Nanobody substitutions against a bulb-type lectin domain

The target was a bulb-type lectin domain-containing protein from Acanthomorphata.

Target sequence: MSKNSISTNQELHQGDYLLSNNGNYKAIFQDDSNFVIYQWAHKWDTNTSGSGGYRVIMQEDGNLVIYTSSDKPVWGSDTHGDQNPRMRLALTDEGQLVVTRNGQIIWTRRNKPEP

Starting nanobody, numbered sequentially along the chain: DVQLVESGGGLVQPGGSLRLSCAASGFTLSILRMGWFRQAPGKEREFIGGIDSEIGRIYYAVSVKGRFTISRDNSKNTLYLQMNSLRPEDTAVYYCAAETEHPRRRHYSIFYWGQGTLVTVSS

Structure prediction before any mutation:
Amino acid sequence: MSKNSISTNQELHQGDYLLSNNGNYKAIFQDDSNFVIYQWAHKWDTNTSGSGGYRVIMQEDGNLVIYTSSDKPVWGSDTHGDQNPRMRLALTDEGQLVVTRNGQIIWTRRNKPEP
Amino acid sequence: DVQLVESGGGLVQPGGSLRLSCAASGFTLSILRMGWFRQAPGKEREFIGGIDSEIGRIYYAVSVKGRFTISRDNSKNTLYLQMNSLRPEDTAVYYCAAETEHPRRRHYSIFYWGQGTLVTVSS
């Protein structure tokens, strides 16, 4: 069953996705290893196609990371700090992807400029 | 050719009702989701709601919940939007969209959009 979030140390593997509660946005880890937000069209991604990424993890240290199967990082939110069991990665009904620590937003995806 | 064609738009008085249809043709029948959007003059396109074909779950935007109903006739490959208790702020071009699987890449999606049908709610 699709959810809009994952918690501390939970992972998304290729084919896994988050769906916003209103059903408008999907954030999917694709089998090309890109992590992509769609609103019935491409809206944002990590630009990690072909990176060898295997899993996306909401880490207890507050960092959101894409790792290869040999645990090499290929992308990160750069939000690591002290270990915290109350981490959450969430896809909002407004299409934001956020990391929260104890319910406080510490990272939000950046909008990509259009050419 | 893959097409989504909306129909049923028109002029209606406040408090009235209107039913929109979205006929899908040329698809392989692997439609994952279908949805309705609208765009009022000078505003960004707004998600109204949609249906997930795998579980049949139906979603609604807060602005239309309780007034609009989405349904799908799988035998005709047609999505419907029943609009009740219409207000002037519902005036917009209404668009249908569909998400399909990619034929060769698992978990990839292809998106299709209709050309839109105009709904005007006015005295």
């Amino acid at each position: 069953m699709s959810k809009n979030s994952i918690s501390t140390n939970q992972e998304l593997h290729q084919g896994d996705y988050l769906l916003s509660n209103n059903g408008n946005y999907k954030a999917i880890f694709q089998d090309d290893s890109n992590f992509v937000i769609y609103q019935w069209a491409h809206k944002w991604d990590t630009n990690t196609s072909g990176s060898g990424g295997y899993r996306v993890i909401m880490q207890e240290d507050g960092n959101l990371v894409i790792y290869t199967s040999s645990d090499k990082p290929v992308w990160g939110s750069d939000t690591h700090g002290d270990q915290n069991p109350r981490m959450r990665l969430a896809l909002t009904d407004e299409g934001q992807l956020v990391v929260t620590r104890n319910g406080q937003i510490i990272w939000t995806r950046r909008n990509k400029p259009e050419p | 050719d893959v097409q989504l064609v909306e129909s049923g738009g028109g002029l209606v008085q406040p408090g009235g009702s209107l039913r929109l249809s979205c006929a899908a043709s040329g698809f392989t029948l692997s439609i994952l989701r279908m949805g309705w959007f609208r765009q009022a003059p000078g505003k960004e396109r707004e998600f109204i709601g949609g249906i997930d074909s795998e579980i049949g779950r139906i979603y609604y935007a807060v602005s239309v919940k309780g007034r609009f109903t989405i349904s799908r006739d799988n035998s005709k490959n047609t999505l419907y939007l029943q609009m009740n208790s219409l207000r002037p702020e519902d005036t917009a071009v209404y668009y249908c969209a569909a998400e399909t699987e990619h034929p060769r890449r698992r978990h990839y999606s292809i998106f299709y959009w209709g050309q839109g049908t105009l709904v005007t709610v006015s005295s």

All effects on binding described here were estimated from computed structures, and none has been tested by experiment.

The first trial made the substitution E99W in the binder's CDR3 loop. The glutamate had formed a salt bridge with target K26 and rested against target W40. Predicted affinity was far lower than for the starting design, and the variant had no reliable bound position. Tryptophan probably cost the charge pair while adding more bulk than the site could hold.

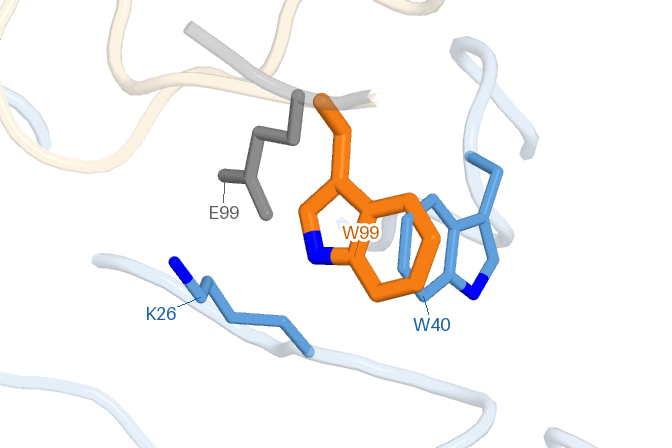
E99W is overlaid on the earlier pose, with the old side chain in gray, the new one in orange and target K26 and W40 in blue. The close-ups each come from a single predicted structure, whose polar contacts are dashed; the discussion ignores those that don't recur across predictions.

Trial 2 tested G35W in CDR1, where the glycine had just grazed target W40. By the model, this variant was much less likely to bind, and its placement was uncertain. A glycine can matter for the room it leaves, and a large ring here may have taken space that the target's tryptophan needed.

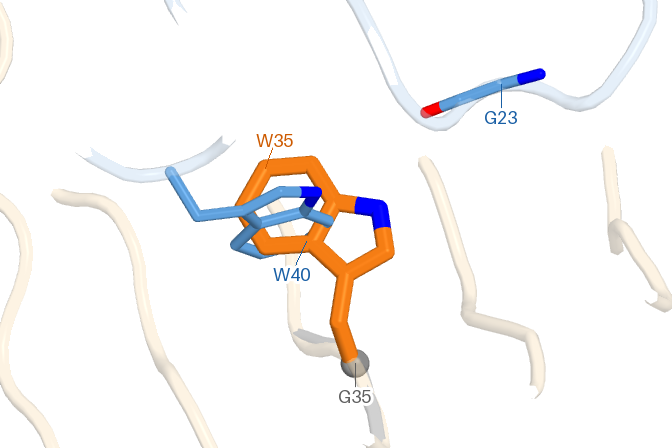
G35W is shown on the earlier pose beside target G23 and W40.

Trial 3 combined R33W/Y108R. In CDR1, R33 had hydrogen bonded to the backbone of target G23 and lain against target W40, close to the like charge of target K26. In CDR3, Y108 had contacted target Q30 and D32, hydrogen bonding to the latter. Predicted affinity fell sharply. No dependable complex emerged, so the loss could have come from either site or both.

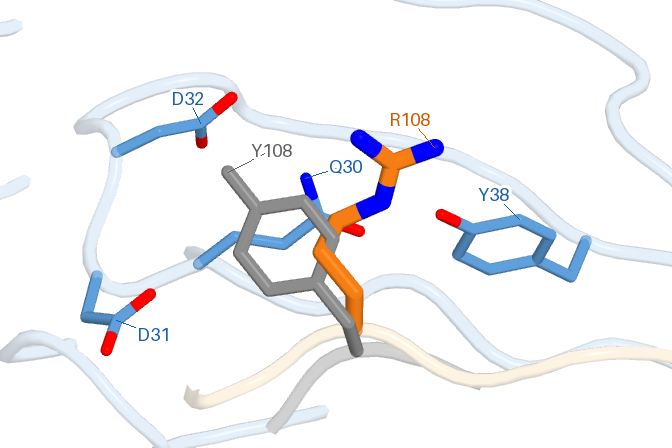
Y108R is overlaid on the earlier pose near target Q30, D31, D32 and Y38.

Next came R33D/F111W, reversing the charge near target K26 and enlarging a CDR3 ring that had sat against target Y38, W40 and A41. The model rated binding far less likely and could not place the variant with confidence. An acid near a lysine looks attractive, but any benefit may have been outweighed by losing arginine's reach and hydrogen bond, or by crowding at binder position 111.

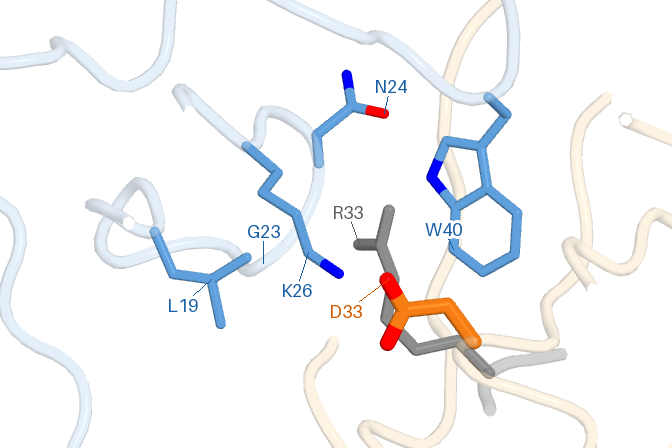
R33D appears on the earlier pose with target L19, G23, N24, K26 and W40.

In trial 5, A97F replaced a small residue at the base of CDR3 that had lightly touched target W40. Predicted affinity was much lower, with no trustworthy pose. As at binder position 35, the likely explanation was too little room for an aromatic ring.

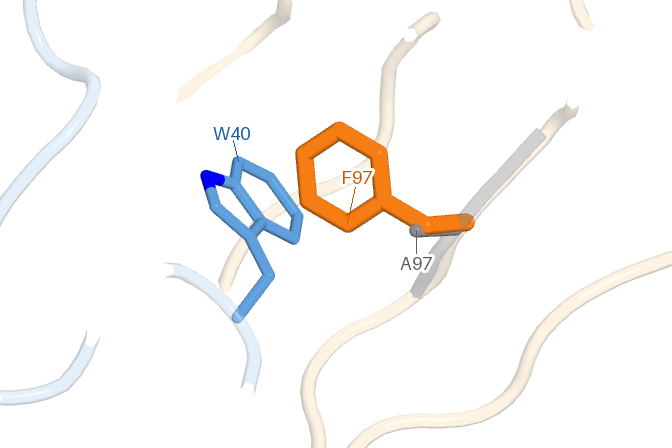
A97F is laid onto the earlier pose next to target W40.

Trial 6, R33W/F111L, changed two binder residues that had both leaned on target W40. The pair was far less likely to bind, by the model, and its contacts could not be read reliably. Both new side chains can cover hydrophobic surfaces, which suggests that shape or the arginine's hydrogen bond mattered too.

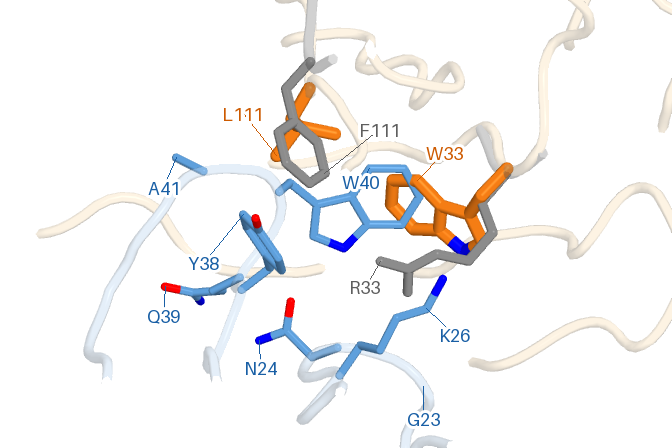
R33W/F111L is set on the earlier pose among target residues including G23, K26, Y38 and W40.

Trial 7 introduced H107T/F111V in CDR3. The histidine had rested on target G15, and the phenylalanine on target Y38, W40 and A41. Predicted affinity was lower, and the bound arrangement was unclear. Valine may have been too short to cover the same patch, though the threonine could also have contributed.

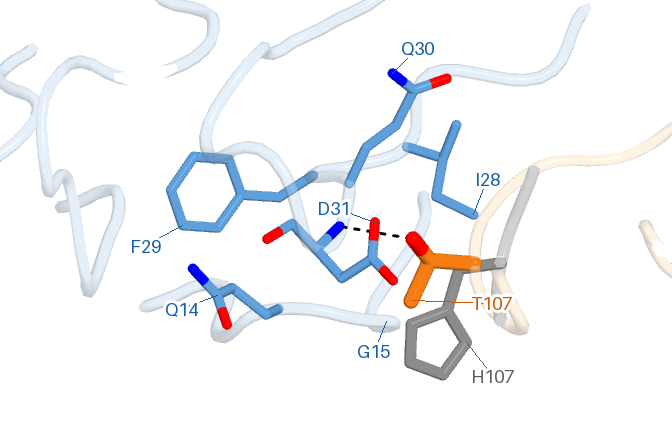
H107T is shown with target Q14, G15, I28, F29, Q30 and D31.

Trial 8 used M34L/F111L, altering the same phenylalanine along with a CDR1 methionine that had only skimmed target W40. Binding became much less likely in the model, which gave no convincing complex. Losing the aromatic ring was a plausible cause, but F111L was not tested alone.

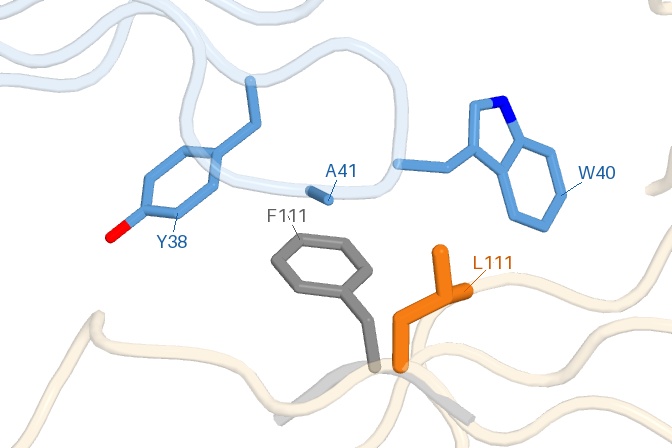
F111L is shown beside target Y38, W40 and A41.

In trial 9, H102S/H107G removed two CDR3 histidines. H102 had made no consistent contact with the target, while H107 had lain against target G15. Predicted affinity was about the same, so the start remained the best design so far. The new glycine brushed target I28 and Q30, and neither histidine seemed essential.

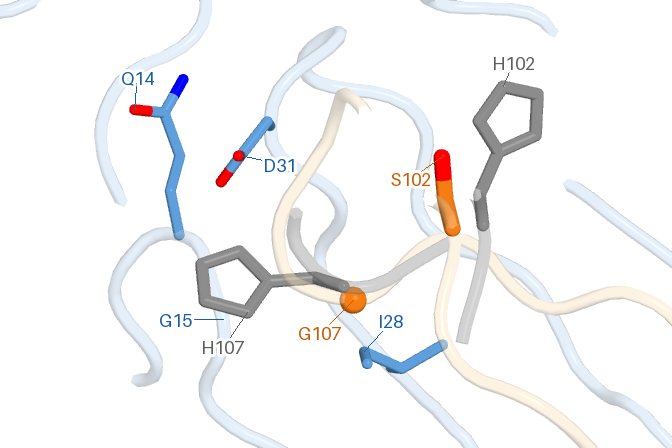
H102S/H107G is shown with target Q14, G15, I28 and D31.

Trial 10 made H107G/Y108H, changing the histidine beside target G15 and the tyrosine that had contacted target Q30 and hydrogen bonded to target D32. Predicted affinity was higher. This became the best design so far, and both substitutions were carried forward.

Binder H108 still lay against target Q30 and D32 and now hydrogen bonded to Q30 and D31, while binder G107 lightly touched target I28, Q30 and Y38. Nearby, binder R106 gained a hydrogen bond to the backbone of target Q14, plus packing and a backbone-to-backbone hydrogen bond with target D31. Framework W113 lost its hydrogen bond to the backbone of target W40. A flexible glycine and a smaller polar ring may together have let the loop settle closer, but neither could be credited alone.

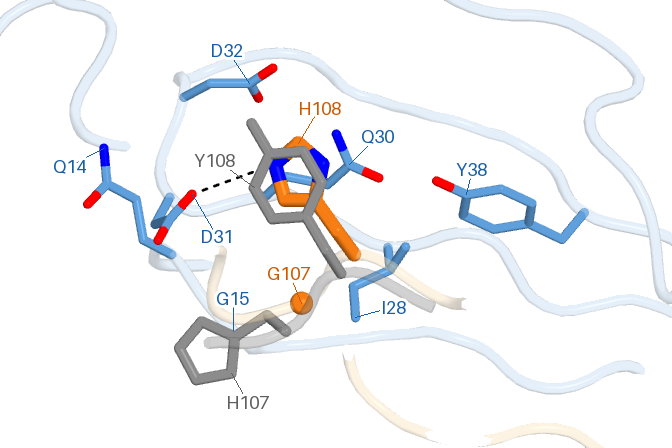
H107G/Y108H is shown among target Q14, G15, I28, Q30, D31, D32 and Y38.

Trial 11 added M34I/R106N to that design. M34 had been at the fringe of target W40, whereas R106 in CDR3 had engaged target Q14, G15 and D31. The variant was far less likely to bind, by the model, and could not be positioned reliably. Asparagine may have lacked arginine's reach, or the branched isoleucine may have disturbed packing beneath CDR1.

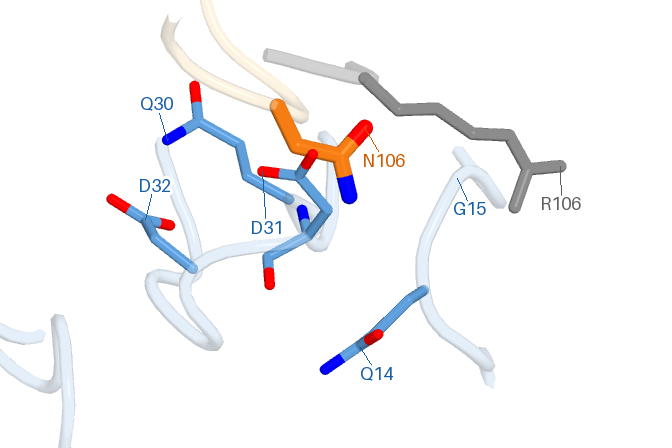
R106N is overlaid on the earlier pose near target Q14, G15, Q30, D31 and D32.

Trial 12 tested R105N, at a CDR3 arginine that had made only glancing contact with target D31 and D32. Predicted affinity dropped. The asparagine kept just a faint contact with D31. Because charges attract without close packing, the arginine may have helped by holding a positive charge near these two acids.

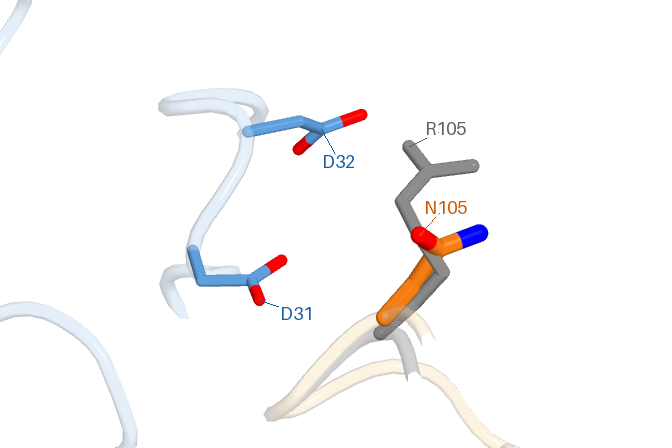
R105N is shown next to target D31 and D32.

Trial 13, D52L/R105K, changed that same arginine and a CDR2 aspartate that had grazed target Y17 and L19. The model found binding about as likely as before, and neither substitution was kept. Binder L52 brushed target S2, binder K105 brushed target D31, and binder R33 gained contact with target L19. The result fit the idea that positive charge was useful at position 105, although the two substitutions could have offset each other.

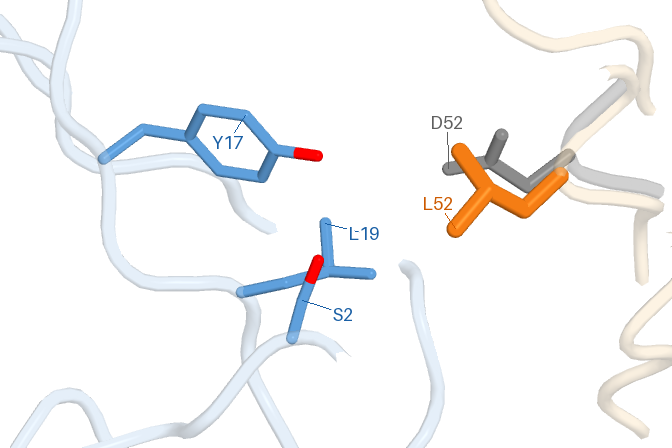
D52L is shown with target S2, Y17 and L19.

In trial 14, H108V/S109K replaced the histidine that had hydrogen bonded to target Q30 and D31 and a CDR3 serine at the edge of target Y38. Predicted affinity was far lower, and no clear binding mode remained. Valine's side chain cannot make those hydrogen bonds, and lysine may have fit poorly by the tyrosine, so either could have been responsible.

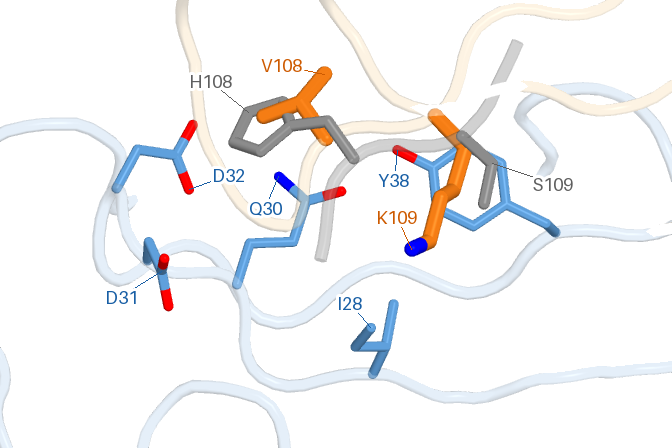
H108V/S109K is shown among target I28, Q30, D31, D32 and Y38.

Trial 15 brought in R105D/F111W, at the arginine near target D31 and D32 and the phenylalanine against target Y38, W40 and A41. By the model, binding was much less likely, with no dependable pose to inspect. Repulsion between acids and crowding by the larger ring were both reasonable explanations.

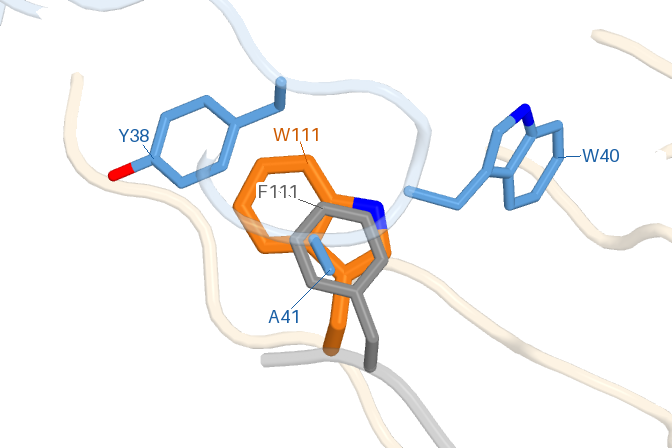
F111W is shown against target Y38, W40 and A41.

Trial 16 made the single substitution S109L, where the serine had scarcely reached target Y38. Predicted affinity was far higher, and the leucine joined H107G/Y108H in the best design so far. It packed against target Y38, and binder W113 regained its hydrogen bond to the backbone of target W40. Leucine probably buried aromatic surface that the small, polar serine had left uncovered, and it may also have steadied the end of CDR3.

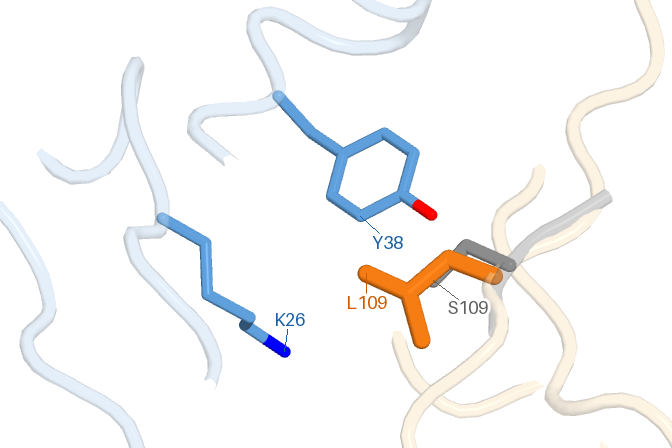
S109L is shown beside target K26 and Y38.

On that background, trial 17 tested H108L. The histidine had rested against target Q30 and D32 and hydrogen bonded to target D31. The variant was less likely to bind, by the model. Leucine made only slight contact with target Q30 and Y38, and the hydrogen bond was gone. The side chain that suited the neighboring position apparently did not suit this polar, acidic patch.

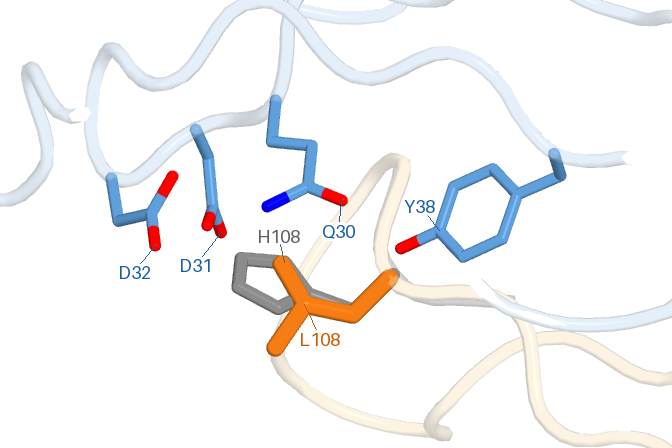
H108L is shown with target Q30, D31, D32 and Y38.

Trial 18 combined R33K/E99W. Both original residues had touched target W40, with the arginine hydrogen bonded to target G23 and the glutamate paired with target K26. Predicted affinity was much lower, and the complex was too uncertain to interpret. E99W alone had behaved similarly on the starting design, so this said little about lysine at binder position 33.

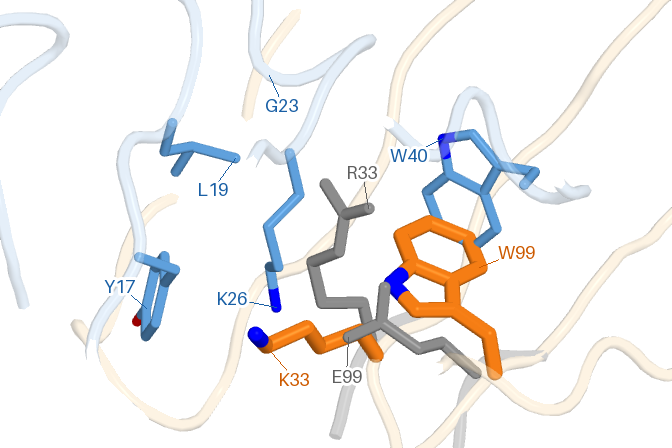
R33K/E99W is laid onto the earlier pose with target Y17, L19, G23, K26 and W40.

Trial 19, R33F/R104L, replaced the CDR1 arginine by target G23 and W40 and a CDR3 arginine that had skimmed target D31. The model judged binding far less likely and offered no reliable placement. Phenylalanine's side chain cannot donate a hydrogen bond, and leucine removed a positive charge near an acid, so either loss might have mattered.

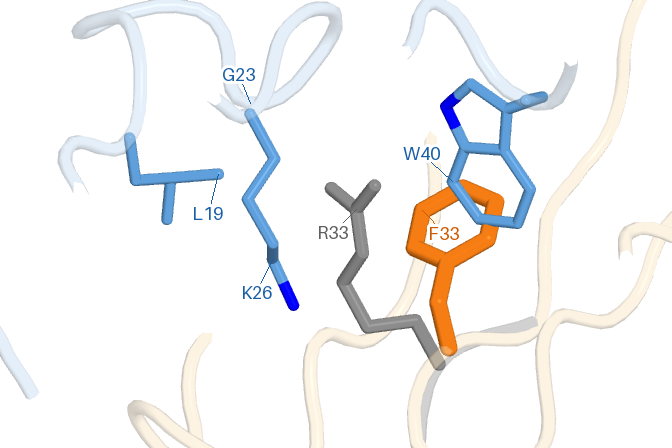
R33F appears on the earlier pose near target L19, G23, K26 and W40.

The best design overall was that of trial 16, carrying H107G/Y108H/S109L. Its predicted affinity was far higher than that of the start, and its interface was modeled with confidence.

Final sequence: DVQLVESGGGLVQPGGSLRLSCAASGFTLSILRMGWFRQAPGKEREFIGGIDSEIGRIYYAVSVKGRFTISRDNSKNTLYLQMNSLRPEDTAVYYCAAETEHPRRRGHLIFYWGQGTLVTVSS

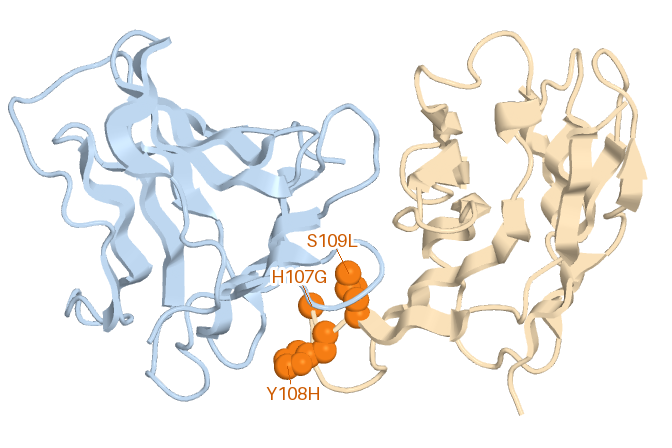
The final complex is shown with the target in pale blue, the binder in pale orange and the side chains that differ from the start as orange spheres.

The predictions favored a binder that surrounded target W40 without crowding it. Binder R33, A97, E99 and F111, with framework F37 and F47, lay against that residue, and binder W113 hydrogen bonded to its backbone. Polar contacts framed this center: an arginine at 33 reached the backbone of target G23, and an acid at 99 paired with target K26. In CDR2, Y59 covered target N21, N22 and G23, and E54 hydrogen bonded to target Y17, though neither position was varied.

Along CDR3, the predictions favored matching each side chain to the surface it faced. That meant a hydrophobic leucine at 109 against target Y38, and glycine at 107 together with a hydrogen-bonding histidine at 108 by target Q30, D31 and D32. It also meant keeping arginine at 106 by target Q14 and D31, and probably a positive charge at 105. They disfavored large aromatic rings at binder positions 35, 97 and 99, and an aliphatic side chain at 108. Every variant that replaced binder R33 or F111 also had lower predicted affinity, so both seem best kept, although each was only ever changed alongside another residue.